# Reading a nanobody interface with a TerB family protein

One isoleucine on the target, a TerB family tellurite resistance protein from Flavobacteriales, meets all three binding loops (CDRs) of a nanobody. Around it, helices and loops mix nonpolar side chains with many acidic ones.

Target sequence: MSKSNKTIAGYHILMLLSTIDEDFDSRADNIIREYLSDESPFPLNLDQDLEEIINLESTELEKHFVSKVEDFYDDSTPEEREQFIEVAKKLIRADEDITDCENAFYKILLKTFRAKDQAQA

Starting nanobody: QLQLVESGGGLVQPGGSLRLSCEASGFTSRNRQMYWYRQAPGKQRELVAFIFSEFSILYADSVKGRFTISRDNAKNTVYLQMNSLRPEDTAIYYCAKIRIVGLVRDMYWGKGTPVTVSS

Folding the sequences together gives this model.
């Protein structure tokens, strides 16, 4: 069974989460590569996805991010979403400082999951 | 103060090679993203190459197979190796970085380094 829709959406989410931190280095890159490896046994061609991400205007960022979070939600189980939140926390170092308000995308991720959960109740 | 300084441009014959460098200063550690753009006279600025990591690299179709982007994290420097140069590669080459703070995207540009490929 292919997981490429959920996996590609996750890539967009994690890439946007990671672009805020100037100290971002090989640790973040390794987290994203591990995510892709765990989610797909085959190499993915993400060139078009990367091009799309790097060309987003400021006014497009939130809408694009929300769209990808919704795509991920619609193609994932609750357990997969809990696991994905743990990956996102590692990426932004939320485990070290839960009050890290600098990552607006992480707040949007949580808000969007909660909104989708309530729409399904 | 974030600064980007390009170097390595010049005049070269068709079929020749140049290596451009972009040194970033004002960072305490390496930045994940670096762009090379170019702007030919009378044309829009276009993406040439982008490096996110050694495993996530993007090239414009017009330069694939001829240009190679690479990074030396110890020197906080990104390179663009340009081989098999053509007159249509003539442009000012800019390196760039982005920062996203909140939901605002800021693009930081170098001053540019001119490249001329004369036929």
């Amino acid at each position: 069974m292919s997981k490429s829709n959920k996996t590609i959406a996750g890539y967009h989410i994690l890439m946007l989460l990671s672009t805020i931190d100037e100290d971002f280095d090989s640790r973040a890159d390794n987290i994203i590569r591990e995510y892709l490896s765990d989610e797909s046994p085959f190499p993915l061609n993400l060139d078009q996805d990367l091009e799309e991400i790097i060309n987003l205007e400021s006014t497009e960022l939130e809408k694009h991010f929300v769209s990808k979070v919704e795509d991920f939600y619609d193609d994932s189980t609750p357990e997969e979403r809990e696991q994905f939140i743990e990956v996102a926390k590692k990426l932004i170092r939320a485990d070290e400082d839960i009050t890290d308000c600098e990552n607006a995308f992480y707040k949007i991720l949580l808000k969007t999951f909660r909104a989708k959960d309530q729409a399904q109740a | 103060q974030l600064q980007l300084v390009e170097s390595g441009g010049g005049l070269v014959q068709p079929g020749g090679s140049l290596r451009l460098s972009c040194e970033a200063s004002g960072f305490t550690s390496r930045n994940r993203q670096m762009y090379w753009y170019r702007q030919a006279p009378g044309k829009q600025r276009e993406l040439v190459a982008f490096i996110f990591s050694e495993f996530s690299i993007l090239y414009a179709d017009s330069v694939k197979g001829r240009f190679t982007i690479s990074r030396d994290n110890a020197k906080n420097t990104v390179y663009l190796q340009m081989n098999s140069l053509r007159p249509e590669d003539t442009a000012i080459y800019y390196c760039a970085k982005i920062r996203i703070v909140g939901l605002v995207r800021d693009m930081y540009w170098g001053k540019g380094t001119p490249v001329t490929v004369s036929s």

That isoleucine is target I54. Each candidate below makes substitutions in the template, the best binder so far. All structures are predicted, and every binding outcome is computed from them rather than measured.

## 1. R32Y and F55M

With R32Y and F55M introduced, predicted affinity holds steady. In CDR1, R32 only grazes target F24 and D25, whereas tyrosine rests against D25 and S26. In CDR2, methionine takes over the phenylalanine's contact with target R33, suggesting that this contact needs no ring. The starting design remains the template.

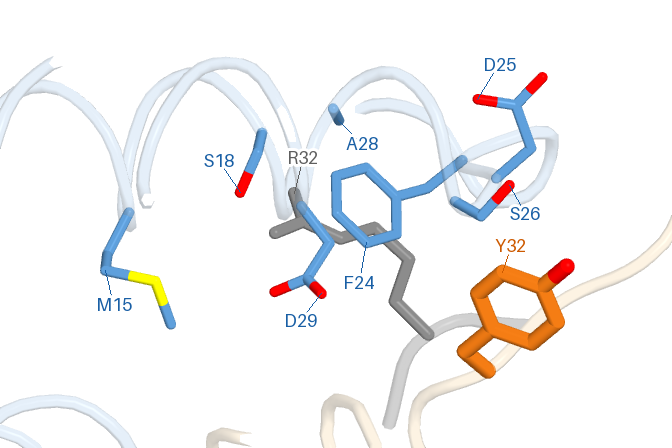
R32Y near target F24, D25 and S26, with the old side chain gray, the new one orange and target residues blue. Only one of the repeated predictions is pictured each time, with dashes for its possible hydrogen bonds; some don't hold up in repeat predictions, and the text doesn't count them.

## 2. N31T and S53M

N31T with S53M makes for an essentially unchanged binder in the prediction. S53 in CDR2 hydrogen-bonds to target D29; methionine gives up that bond but spreads across F24, A28 and D29. Binder position 31 stays peripheral. Nearby CDR1 residues gain contacts while binder I100 leaves target I20, so gains and losses may cancel.

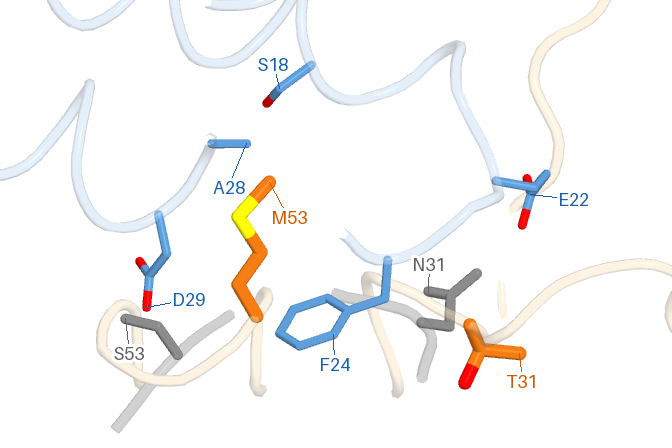
S53M and N31T with target E22, F24, A28 and D29.

## 3. R30Y and N31D

Relative to the template, R30Y and N31D seem to leave modelled complex formation unaffected. Binder R30 lies against target D25, while tyrosine merely brushes E22 and F24. Aspartate at binder position 31 finds no lasting partner. Both original side chains appear to contribute little.

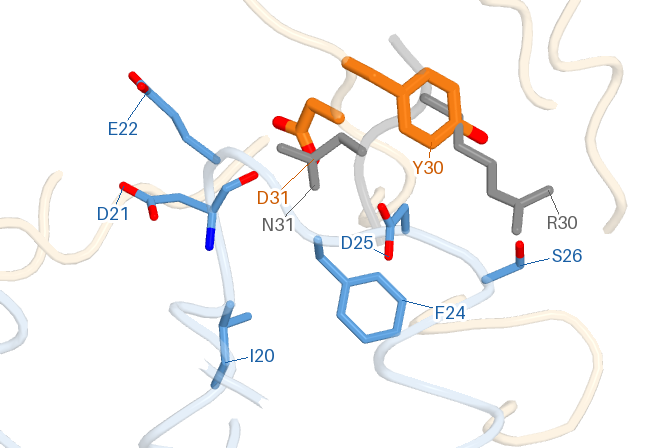
R30Y and N31D beside target E22, F24 and D25.

## 4. L58P and R99G

As for L58P and R99G, the nanobody is predicted to end up binding far worse. In the template, L58 in CDR2 covers target D47, L50 and E51, and R99 in CDR3 forms a salt bridge with target E22. The candidate cannot be placed reliably, so its contacts are unknown. Proline may distort the backbone and glycine may loosen CDR3, but their effects cannot be separated.

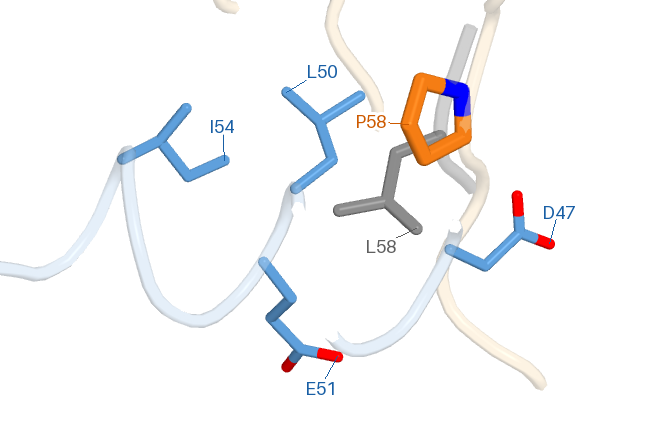
L58P laid onto the template's pose, near target D47, L50 and E51.

## 5. F55Q and R105W

Here is the call for F55Q and R105W: predicted binding is down. Binder F55 leans on target R33, while R105 in CDR3 hydrogen-bonds to the backbone of target I54 and L56. No trustworthy arrangement emerges for the candidate. A rigid tryptophan would plausibly struggle to reproduce those bonds, though F55Q may share the cost.

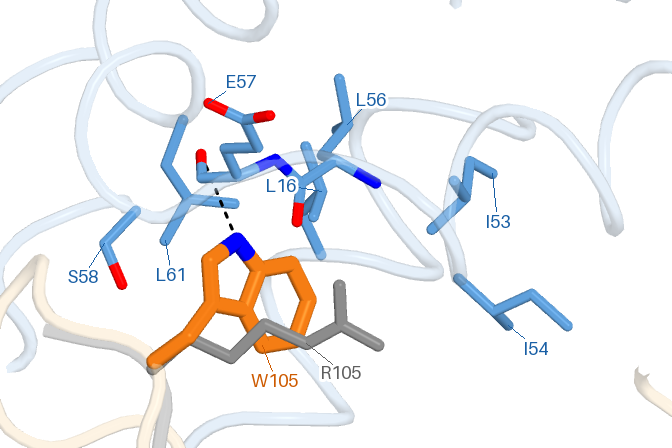
R105W near target I54, L56 and S58.

## 6. S56Q

Grafting S56Q onto the template improves its predicted grip on the target. The short CDR2 serine scarcely reaches target Y11 and L50. Glutamine hydrogen-bonds to target Y11 and D29 and settles against Y11 and M15. Its extra length probably fills a gap while delivering an amide to polar partners. This candidate becomes the template.

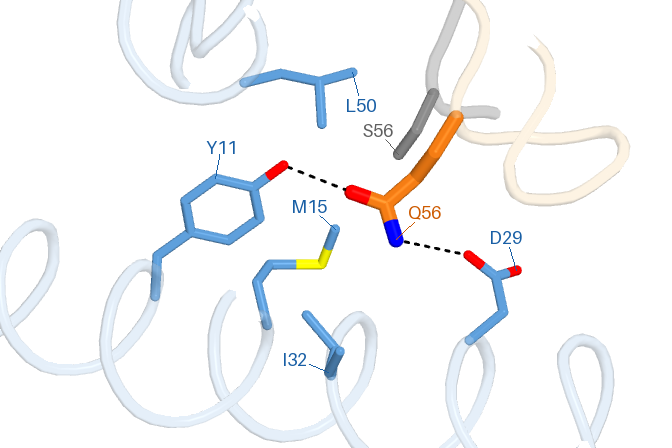
S56Q with target Y11, M15, D29 and L50.

## 7. Q56R

With Q56R introduced, computed affinity falls. Arginine keeps contact with target M15, reaches I32 and forms a salt bridge with D29, but loses both the bond and the packing with Y11. Fitting the tyrosine seems to matter more here than pairing charges. The template keeps Q56.

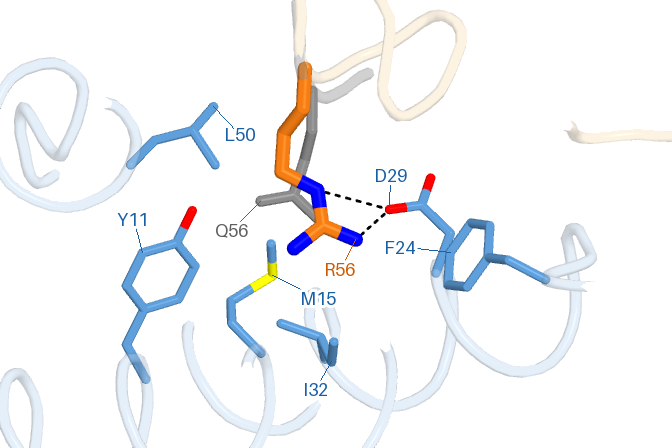
Q56R among target Y11, M15, D29 and I32.

## 8. I98A and R105K

Together, I98A and R105K make for a better binder in the model. Lysine preserves arginine's hydrogen bonds to the backbone of target I54 and L56, and its own backbone still bonds to target S58, although packing there disappears. Binder position 98 has no persistent target contact before or after. The contacts do not explain the gain, and both substitutions enter the template.

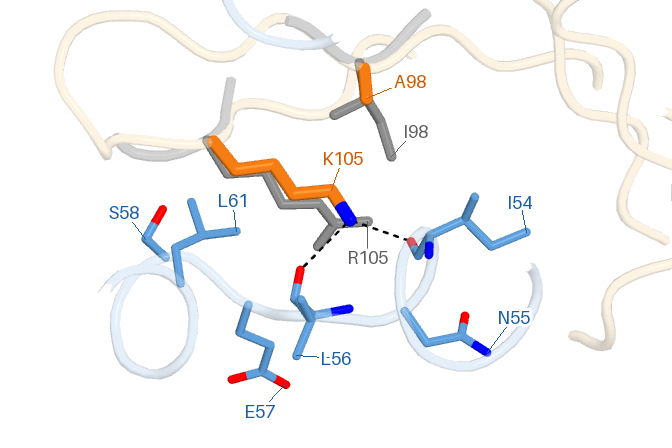
R105K and I98A, shown with target I54, L56 and S58.

## 9. F52L and L103I

Compared with the template, F52L and L103I appear to leave predicted complex formation as it is. Binder position 52 keeps target F24 but loses M15; position 103 keeps target E62 and F105 but loses A104 and I108. Binder S53 also loses packing with target D29. A new bond from binder Y35 to the target I54 backbone may compensate. Neither substitution is kept.

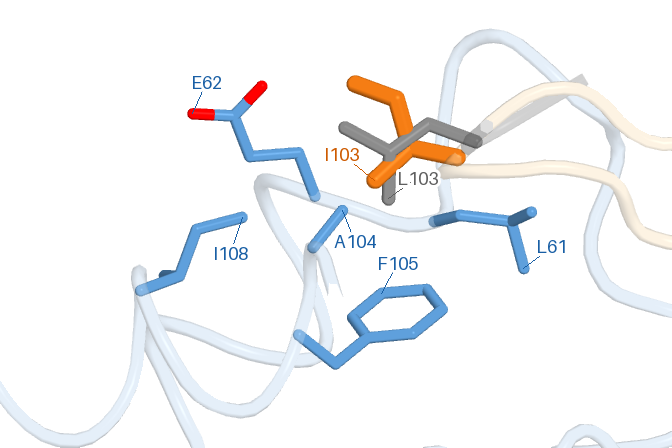
L103I beside target E62, A104, F105 and I108.

## 10. R30S

As for R30S, the nanobody is expected to bind about as well as before. In this template, R30 makes a backbone-to-backbone hydrogen bond with target E22. Serine bonds to the target F24 backbone instead, and binder Q33 comes against target T19. This looks like an even exchange, and the template is unchanged.

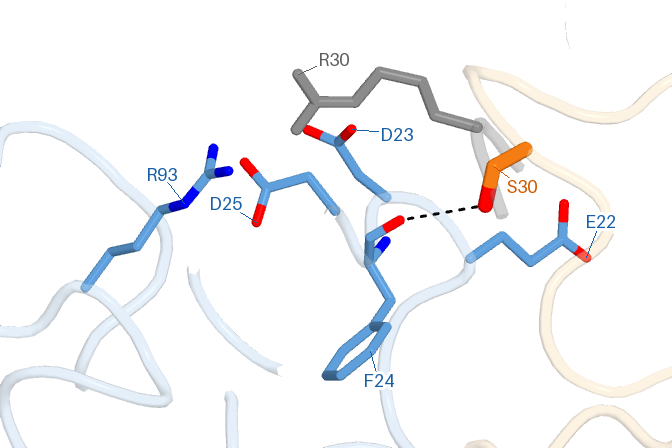
R30S near target E22, F24 and D25.

## 11. T28N and S53M

The call for T28N and S53M is that computed binding is flat. Binder position 28 stays at the fringe. Methionine again sacrifices the serine's bond to target D29 and adds contact with F24. The backbones of binder E54 and F55 now bond to that aspartate, perhaps making up the loss. Neither substitution carries forward.

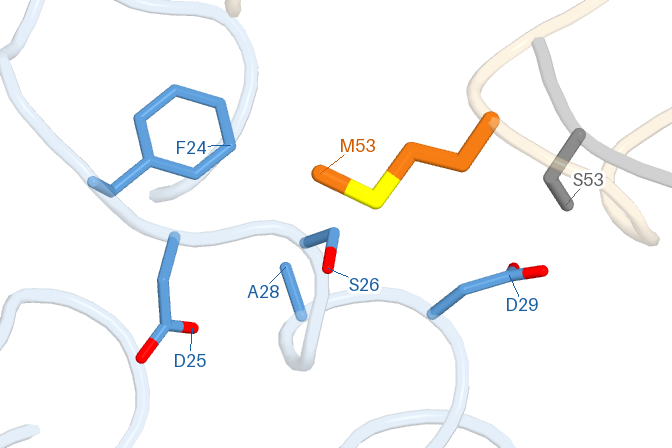
S53M beside target F24 and D29.

## 12. F50H

Placing F50H on the template loosens its modelled grip. The CDR2 phenylalanine spans target L50 and I54, whereas histidine touches only I54. These two aliphatic side chains lie about a helical turn apart, forming a greasy patch that a smaller, more polar ring probably covers less well. Binder F50 stays.

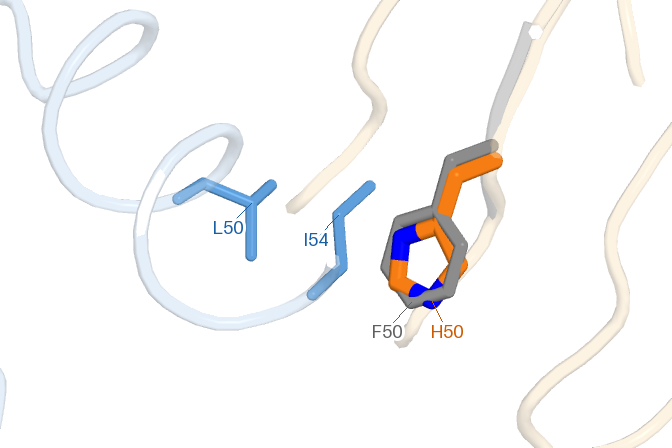
F50H opposite target L50 and I54.

## 13. R30M and L58K

With R30M and L58K introduced, predicted affinity drops. Binder L58 rests on target D47 and E51; lysine gains a salt bridge with E51 but abandons D47. Target E22 also loses its bond to binder position 30 and its packing with binder R99. Other replacements of R30 are tolerated, so suspicion falls on L58K, though it is not tested alone.

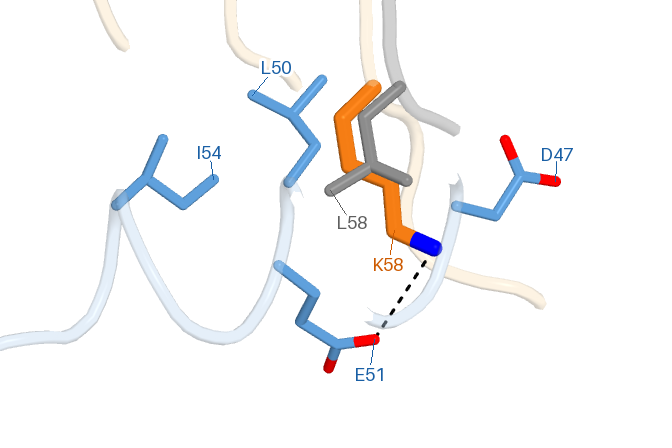
L58K near target D47, L50 and E51.

## 14. S53Y and L58K

S53Y with L58K is predicted to make for a far worse binder. Tyrosine loses the hydrogen bond to target D29 and lies across F24, A28 and D29, while CDR1 contacts shift. The tolerated methionine makes similar contacts, so the ring's rigid bulk may be a burden. Lysine again trades target D47 for a bridge to E51, and both substitutions may contribute.

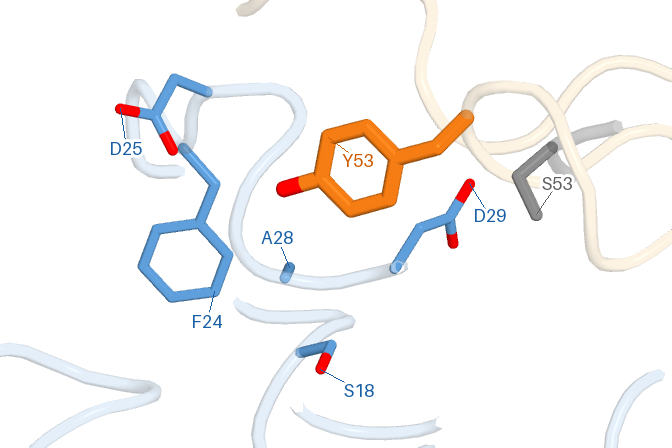
S53Y with target F24, A28 and D29.

## 15. R30S and Q33M

Relative to the template, R30S and Q33M seem to favor complex formation in the prediction. Binder Q33 has no stable partner, whereas methionine nestles against target T19. Binder S30 bonds to target D25 and the E22 backbone, and R71 in the nanobody framework gains a salt bridge with D25. R30S alone is neutral on this template, which points to Q33M, by itself or with the serine. Both are carried forward.

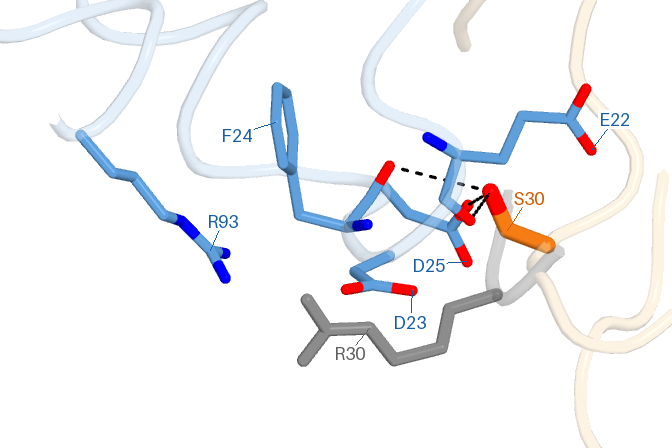
R30S alongside target E22, D23 and D25.

## 16. R32L and Y35I

As for R32L and Y35I, the modelled nanobody ends up binding worse. Template R32 now hydrogen-bonds to the backbone of target S18 and D21, which a leucine side chain cannot do. Binder Y35 reaches target I54, while the shorter isoleucine does not. The target contacts of binder M33 and R71 vanish too. Either substitution could be responsible, and neither is kept.

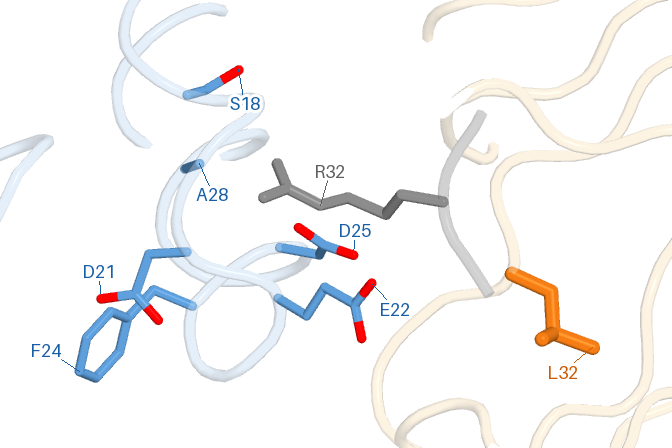
R32L near target S18, D21 and D25.

## The final design and what the predictions favor

Candidate 15 is the best overall. It carries R30S, Q33M, S56Q, I98A and R105K, and is predicted to bind far better than the start.

Final sequence: QLQLVESGGGLVQPGGSLRLSCEASGFTSSNRMMYWYRQAPGKQRELVAFIFSEFQILYADSVKGRFTISRDNAKNTVYLQMNSLRPEDTAIYYCAKARIVGLVKDMYWGKGTPVTVSS

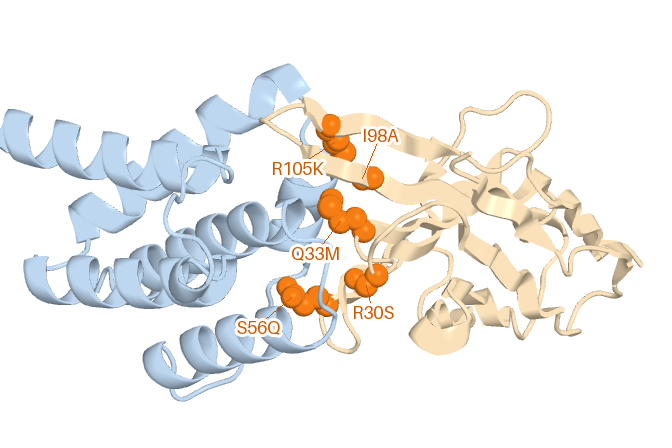
The final complex, with the target pale blue, the binder pale orange and side chains that differ from the start as orange spheres.

The predictions favor nonpolar cover for the target helix bearing I54, supplied by binder F50 and probably Y35 and L58. At binder position 56, they prefer a neutral amide long enough to reach target Y11 and M15. Single substitutions make binder positions 50 and 56 the clearest cases.

Paired substitutions support binder M33 against target T19 alongside a small, polar S30, and hydrogen-bond donors at binder R32 and K105 facing the target backbone, the latter accompanied by A98. Binder I100 and L103 add nonpolar contact, while positions 28, 30 and 31 tolerate change.

The models disfavor histidine at binder position 50 and arginine at 56. Less certainly, they warn against proline or lysine at 58, tyrosine at 53, tryptophan at 105, and aliphatic replacements at 32 and 35. Although the site is acidic, a new salt bridge is no assurance of better predicted binding when it displaces existing packing or hydrogen bonds.